Substitutions in a minibinder designed against a DUF4240 domain-containing protein

The target was a DUF4240 domain-containing protein from Colwelliaceae.

Target sequence: MSKSNYLTPHEERFEYWLKDNMPYLSKLWDFTEARYEKELVDNFLGVCSSSEAIMCCFAIQVWTGGLNIEYEFNLFRAMRVLGDKEIKVIQKWVAEPWFC

Starting binder: GLNLSETEKKQRQAIMFLLQQQQRQPEKFAELEGDPEFKKSVERAKRVFPNFADEIDAEAKALKKAAKKAKKN

Here is the predicted structure of the unmutated complex.
Amino acid sequence: MSKSNYLTPHEERFEYWLKDNMPYLSKLWDFTEARYEKELVDNFLGVCSSSEAIMCCFAIQVWTGGLNIEYEFNLFRAMRVLGDKEIKVIQKWVAEPWFC
Amino acid sequence: GLNLSETEKKQRQAIMFLLQQQQRQPEKFAELEGDPEFKKSVERAKRVFPNFADEIDAEAKALKKAAKKAKKN
């Protein structure tokens, strides 16, 4: 159950989805204020693995509906780098997609 | 809920959304032209999304063409 009056249904879905599939990214979002924190994202991207960076950018594209050009997702690079577990997350999203 | 045609349309839009990000940075793919890893990446994408193999092939061709153009510049 969402405690926030600021989240739309798709943003609530995003919160649970992110925490379930990529919990290491959840600290980059402030779900009370319905936003990711750019400074936290940039710091994370400066130290994370290539796989974590790809999943972070994927999550941001889901959150922004593709409007953010700073954290772009590259599918063919994702296929080169990601393991099966991460690929299944993306596959499931394509099977029943939403955007915030 | 949704009928199969509408579901397939949403899924196609989602895969095209993911594919279209790559055309913004063609220089990143100039180094991948002729690389066996790029070909493997395309083949894996088609295995993961078999219903969209044509769209994936079309995007891979477009990226290779864009990468060749970027290398000449």
């Amino acid at each position: 159950m969402s405690k926030s009056n600021y989240l739309t249904p798709h943003e609530e879905r995003f919160e649970y989805w992110l925490k379930d599939n990529m919990p290491y990214l959840s600290k980059l979002w402030d779900f009370t204020e319905a936003r990711y924190e750019k400074e936290l994202v940039d710091n994370f991207l400066g130290v994370c693995s290539s796989s974590e960076a790809i999943m972070c950018c994927f999550a941001i594209q889901v959150w922004t509906g593709g409007l953010n050009i700073e954290y772009e997702f590259n599918l063919f690079r994702a296929m080169r780098v990601l393991g099966d577990k991460e690929i299944k997350v993306i596959q499931k999203w394509v099977a029943e997609p939403w955007f915030c | 809920g949704l009928n199969l045609s509408e579901t397939e349309k949403k899924q196609r839009q989602a895969i095209m959304f993911l594919l279209q990000q790559q055309q913004r940075q063609p220089e990143k793919f100039a180094e991948l032209e002729g690389d066996p890893e790029f070909k493997k990446s395309v083949e894996r994408a088609k295995r993961v999304f078999p219903n969209f193999a044509d769209e994936i092939d079309a995007e891979a061709k477009a990226l290779k063409k864009a990468a060749k153009k970027a290398k000449k510049n």

All structures and outcomes here were computed predictions, and none was measured in a laboratory.

The first mutant, Arg24Val, replaced an arginine in the binder's first helix that formed a salt bridge with target Glu72. Introduced into the starting design, it produced no net change in predicted binding. Valine lay against target Ile69 instead, suggesting that the bridge was dispensable here. The starting design remained the current lead.

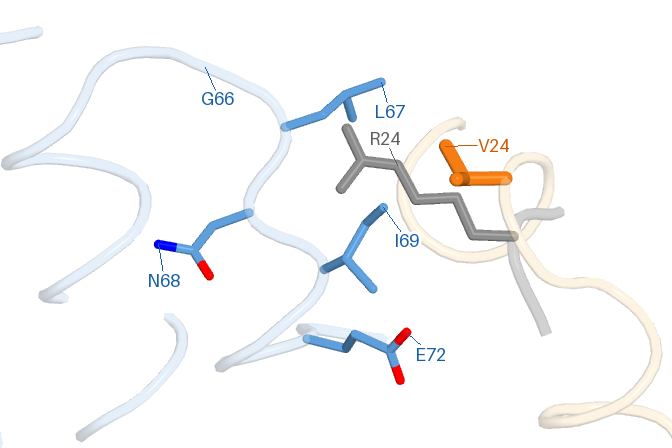
Arg24Val near target Ile69 and Glu72, with the old side chain gray, the new one orange and target residues blue. In every panel, a dashed line is a polar contact in that particular model; a bond that most other predictions lack is treated as absent in the text.

In Ile15Leu/Arg24Ile/Gln25Thr/Glu37Gly, the binder gave up the same bridge, the contact of Glu37 with target Arg80, and light touches from Ile15 to target Leu75 and Val94 and from Gln25 to target Glu72. The computed effect was neutral. Leu15 kept its glancing contacts and the other new residues made no steady ones, so the lost interactions were probably peripheral.

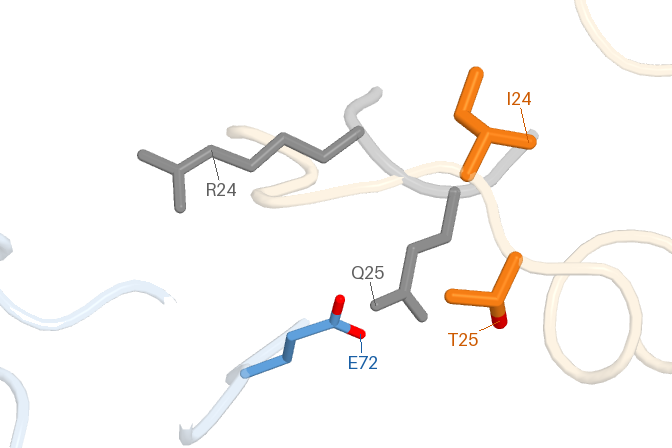
Arg24Ile and Gln25Thr near target Glu72, with the old binder laid onto the new pose.

Phe17Val/Glu37Arg/Ser41Gly/Ala45Val altered the first and third helices. Phe17 had lain against target Gln61, Gly65, Gly66, Trp93 and Phe99, Glu37 against target Arg80, Ser41 against target Phe76, and Ala45 against target Phe76 and Met79. The mutant was predicted to be about as good a binder as the current lead. Val17 retained only target Phe99 and Arg37 brought a like charge near target Arg80, but Val45 additionally reached target Leu75, perhaps in compensation.

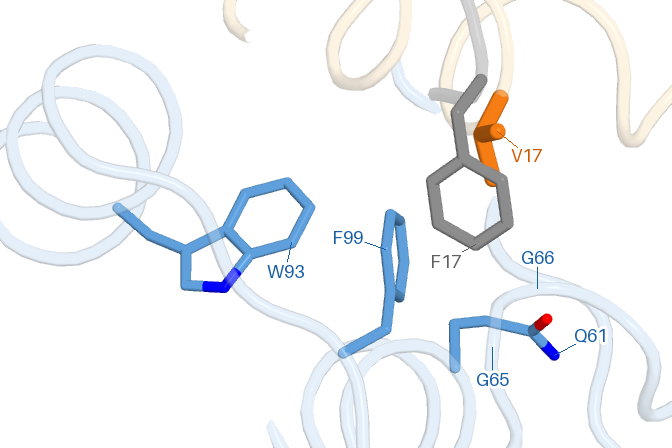
Phe17Val with target Gln61, Gly65, Gly66, Trp93 and Phe99.

Arg24Gly removed the side chain that paired with target Glu72 altogether. Modelled recognition of the target was intact. Glycine only grazed the glutamate, supporting the inference that this ion pair contributed little to the starting design.

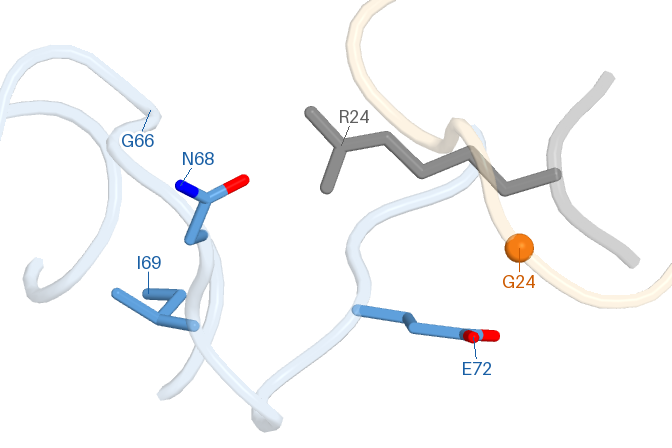
Arg24Gly with target Gly66, Asn68, Ile69 and Glu72.

In Glu31His/Asp35His/Ser41Asp/Asp57Glu, only Ser41 had been in steady contact, resting on target Phe76 and hydrogen bonding to its backbone. On this prediction, the substitutions would make binding stronger, and the mutant became the current lead. Asp41 formed a salt bridge with target Arg80, and His35 settled against the same arginine, while His31 and Glu57 made no lasting contact. Charge pairing was a plausible cause, although no substitution had been tested alone.

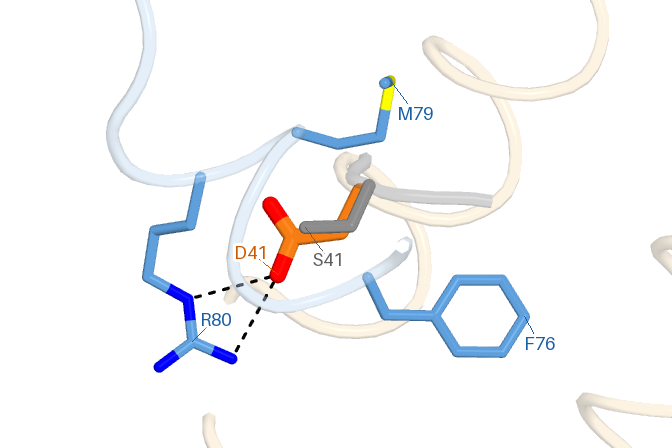
Ser41Asp with target Phe76, Met79 and Arg80.

Glu6Pro changed a residue near the start of the first helix that had no steady target contact. The probable result was no change in binding. Proline also stayed clear of the target, and was presumably tolerated because a helix's first turn does not need the backbone hydrogen that proline lacks.

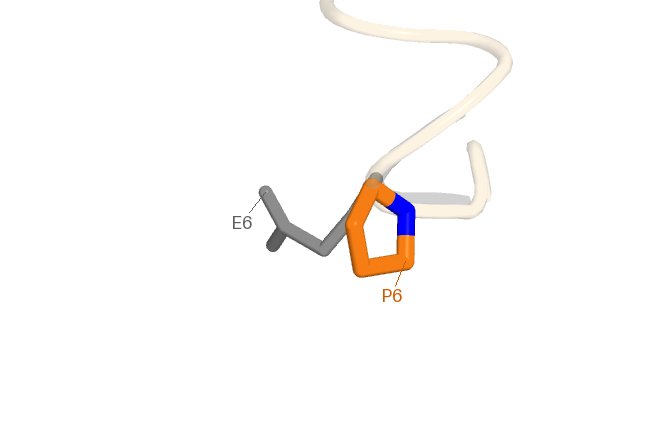
Glu6Pro, with no target residue close enough to be drawn.

Asp41Gln exchanged the carboxylate paired with target Arg80 for a longer, neutral amide. In the current lead, it produced a large loss in predicted binding, and the mutant could not be placed reliably on the target. This lead therefore seemed to depend on aspartate's charge or short reach, although serine and glycine had sufficed in the starting background.

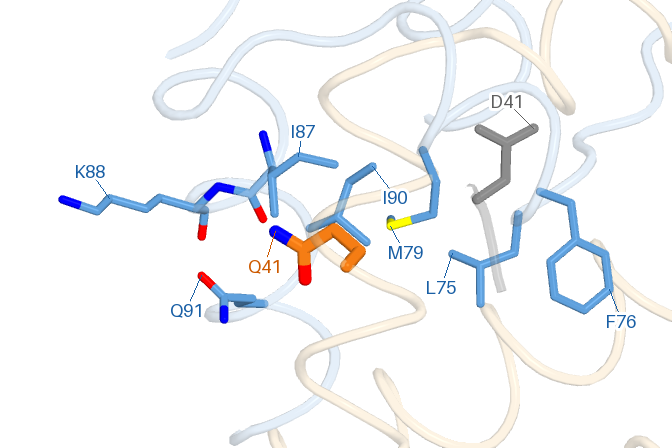
Asp41Gln laid onto the earlier design's pose, with target residues including Leu75, Phe76, Met79 and Ile87.

Gln25Asn shortened a loop residue that now hydrogen bonded to target Glu72 and the backbone of target Ile69. Its computed effect on binding was neutral. Asparagine merely brushed the glutamate, so those bonds probably added little, as is common where water can replace them.

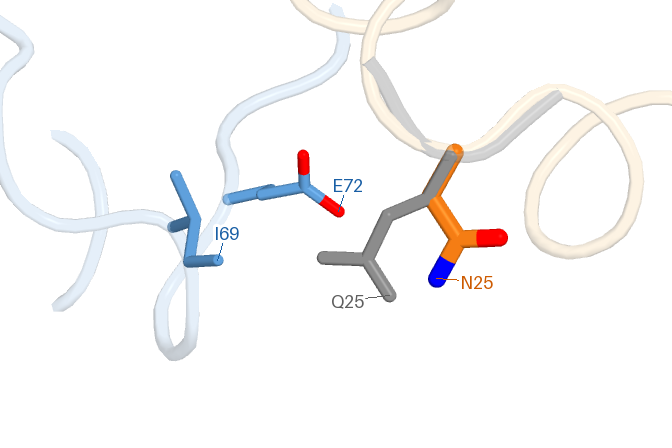
Gln25Asn with target Ile69 and Glu72.

Val48Met lengthened a third-helix residue that rested on target Ile87 and Gln91, with a backbone hydrogen bond to the latter. The mutant was expected to bind about as well as the current lead. Methionine preserved these interactions, suggesting room for either nonpolar shape.

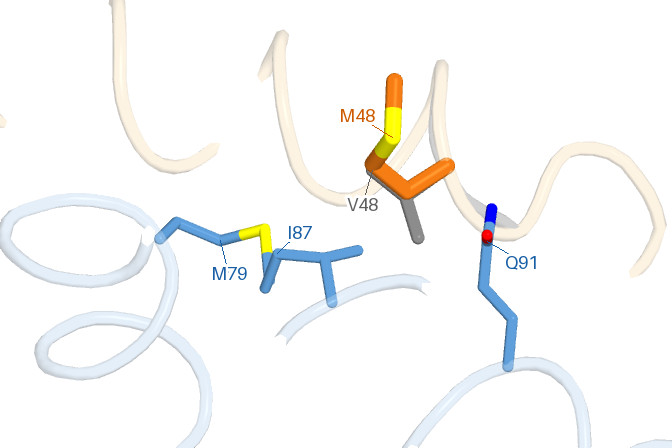
Val48Met with target Met79, Ile87 and Gln91.

Gln11Tyr/Ile15Val/Phe17Ser/Arg24His ran along the first helix. Gln11 had bonded to the backbone of target Ala95, Ile15 had touched target Val94, and Phe17 had covered its patch around target Gln61. Arg24 had by now added hydrogen bonds to target Gln61 and the backbone of Gly66 and Asn68. Predicted recognition was far poorer. Tyr11 met target Pro97 instead and Val15 touched both Val94 and Pro97, while Ser17 and His24 largely disengaged. Lost packing and lost hydrogen bonds may both have contributed.

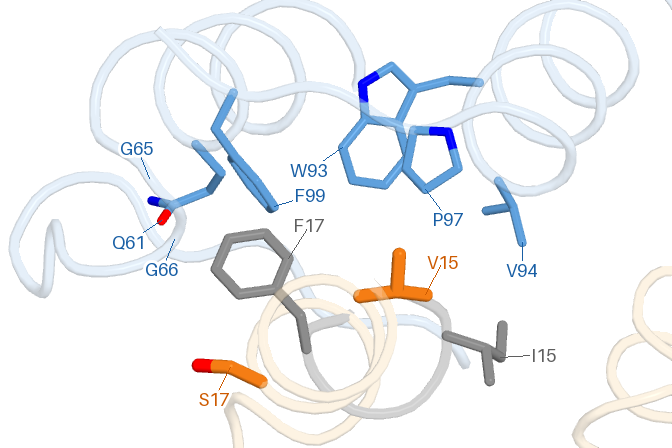
Phe17Ser and Ile15Val with target residues including Gln61, Trp93, Val94 and Phe99.

Ile15Asn/Phe17Arg/Gln21Arg/Phe49Leu again replaced Ile15 and Phe17, along with Gln21, bonded to target Gln61 and the Phe73 backbone, and Phe49, which lay against target Leu75, Gln91 and Val94. By prediction, these substitutions would make binding much weaker. Asn15 moved against target Trp93 and Pro97, Arg17 and Arg21 reached only target Gly66, and Leu49 lost target Gln91. The long, charged arginines probably suited this largely uncharged surface poorly, though their share was not isolated.

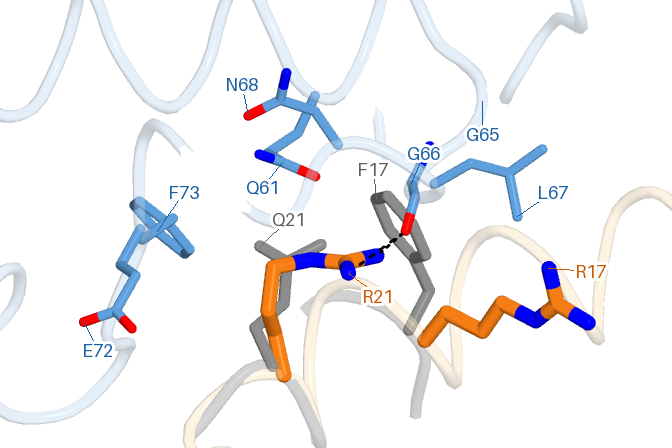
Gln21Arg and Phe17Arg with target residues including Gln61, Gly66 and Phe73.

Gln11Glu/Phe17Tyr/Leu18Ala/Gln22Phe changed Gln11 and Phe17 together with Leu18, nestled among target Phe58, Phe73 and Trp93, and Gln22, hydrogen bonded to target Asn74. Severe impairment of binding was the probable result. Glu11 met target Pro97, Tyr17 kept only target Gly66, Ala18 touched target Phe99, and Phe22 lost the hydrogen bond. The helix appeared to have shifted, plausibly because alanine could not fill the aromatic pocket, although the other substitutions may have shared responsibility.

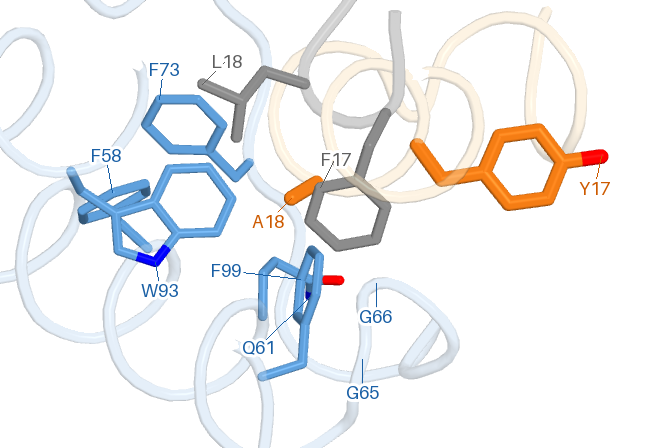
Leu18Ala and Phe17Tyr with target residues including Phe58, Phe73, Trp93 and Phe99.

Gln11Met/Ala14Tyr/Arg24Thr/Ala60Ile replaced the hydrogen-bonding Gln11 and Arg24 and enlarged Ala14, which fitted against target Trp93, Val94 and Pro97, and Ala60, near target Phe76. Together they produced a large loss in modelled binding. Met11 lost the backbone bond, Thr24 disengaged, and Ile60 still met target Phe76. Tyr14 lost target Val94, while binder Leu18 left target Phe58 and Trp93, suggesting that the bulky ring may have wedged the helix away.

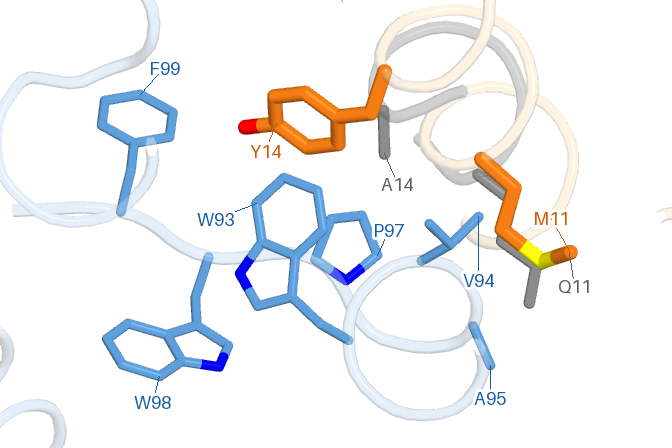
Ala14Tyr and Gln11Met with target residues including Trp93, Val94, Ala95 and Pro97.

In Lys28Gln/Arg44Lys/Ile56Lys/Leu63Glu, the best-connected original residue was Arg44, which bridged to target Asp84 and bonded to the backbone of target Met79 and Leu82. Ile56 had rested on target Phe76, Leu63 had skimmed it, and Lys28 had grazed target Glu70 and Glu72. The computed effect was strongly unfavorable, and no dependable bound arrangement emerged. Lysine cannot reproduce arginine's spread of hydrogen bonds, and the new charges may have disturbed the nonpolar surface facing target Phe76, but these explanations could not be separated.

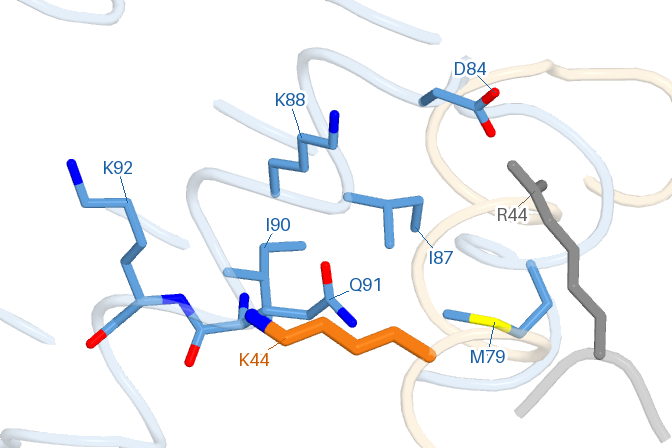
Arg44Lys laid onto the earlier design's pose, with target residues including Met79, Asp84 and Ile87.

Glu37Arg/Val42Ala/Phe49Leu/Leu63Glu altered Val42 and Leu63, both beside target Phe76, Phe49, against target Leu75, Gln91 and Val94, and Glu37, at the edge of target Arg80. The mutant was predicted to be a far worse binder than the current lead, with its position on the target uncertain. Because Glu37Arg had been tolerated in an earlier combination, smaller or charged replacements for the nonpolar residues seemed the likelier cause.

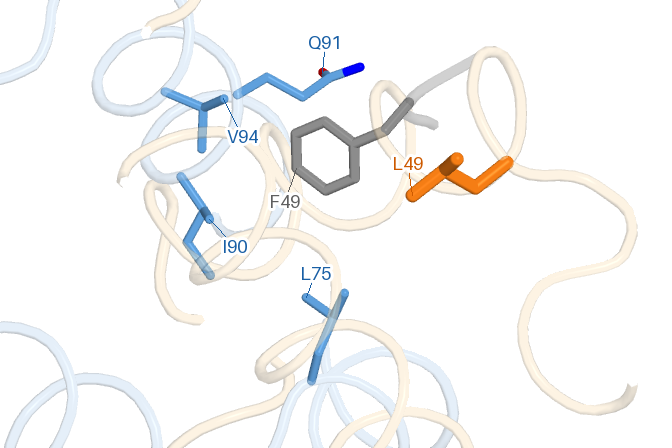
Phe49Leu laid onto the earlier design's pose, with target Leu75, Ile90, Gln91 and Val94.

Ala14Glu placed a carboxylate where a methyl group had met target Trp93, Val94 and Pro97. Predicted recognition was poorer. Glu14 touched target Phe99 instead, and binder Gln11 lost its hold on target Ala95. As with tyrosine, the site seemed too tight for a larger side chain, and burying a charge would have added to the cost.

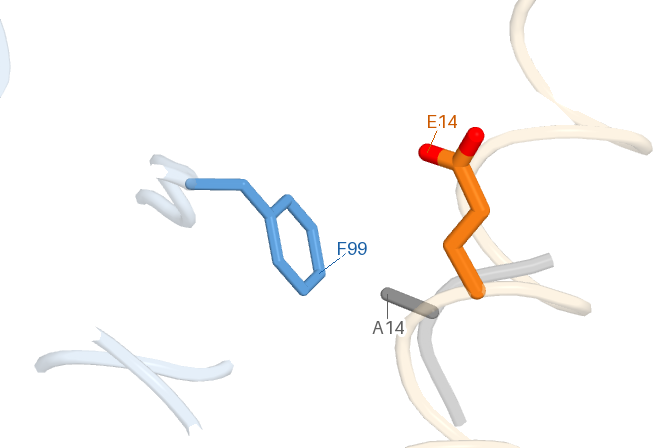
Ala14Glu with target Phe99, the old binder laid onto the new pose.

Leu19Ile moved the branch point of a first-helix side chain that lay against target Leu75. On this prediction, it would make binding stronger, and the mutant became the current lead. Ile19 kept that contact, and binder Ala45 and Ile56 also reached target Leu75, while Phe17 lost target Gly65 and Trp93. A closer fit around Leu75 was possible, but the contacts alone did not settle the reason.

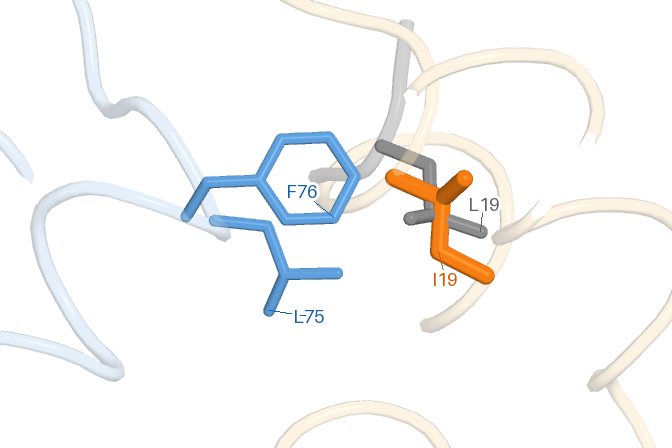
Leu19Ile with target Leu75 and Phe76.

Phe17Asp/Gln25Ala/Phe29Gln/Glu59Lys replaced Phe17, now against target Gln61, Gly66 and Phe99, Gln25, bonded to target Ile69 and Glu72, Phe29, on target Glu72 and Asn74, and Glu59, on target Phe76. The probable outcome was severely impaired binding. Asp17 and Ala25 made no steady contact, Gln29 bonded to target Asn74, and Lys59 stayed on target Phe76. Every mutant with a more polar residue at position 17 had fared badly, whereas valine had been tolerated, suggesting a nonpolar preference that no single substitution tested.

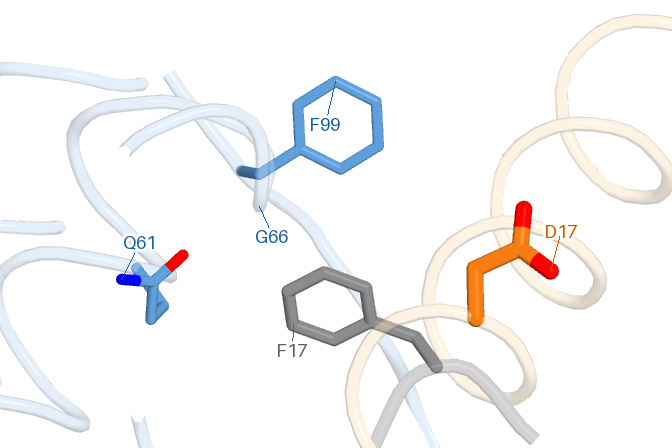
Phe17Asp with target Gln61, Gly66 and Phe99.

The best design carried Leu19Ile/Glu31His/Asp35His/Ser41Asp/Asp57Glu. It was predicted to bind far better than the starting design, with a confidently modelled interface.

Final binder: GLNLSETEKKQRQAIMFLIQQQQRQPEKFAHLEGHPEFKKDVERAKRVFPNFADEIEAEAKALKKAAKKAKKN

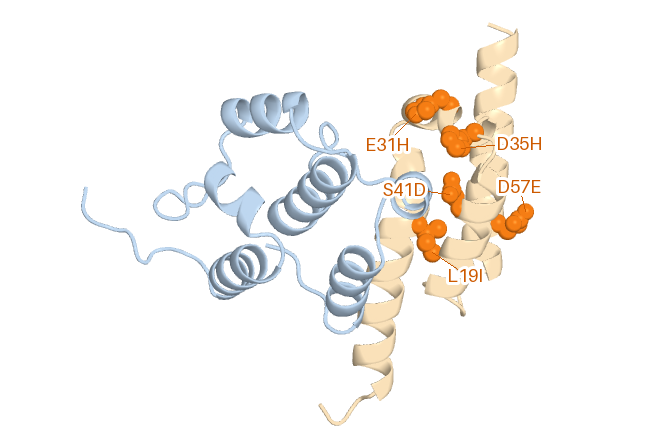
The final complex, with the target pale blue, the binder pale orange and side chains that differ from the start as orange spheres.

The predictions favored a close nonpolar fit along the binder's first helix: a small alanine at 14 against target Trp93, Val94 and Pro97, a nonpolar residue at 17, leucine at 18 in the aromatic pocket, and isoleucine at 19 against target Leu75. On the third helix, they favored Asp41 opposite target Arg80 and retention of Arg44 opposite target Asp84. Binder Val42, Phe49, Ile56 and Leu63 supplied nonpolar cover for target Leu75 and Phe76. Of these positions, only 14, 19 and 41 were tested singly.

Binder positions 6, 25 and 48 accepted the single substitutions tried, as did 24 before its hydrogen bonds developed. The predictions argued against glutamine at 41, bulk or charge at 14, and combinations that shrank the nonpolar contact residues or made them polar.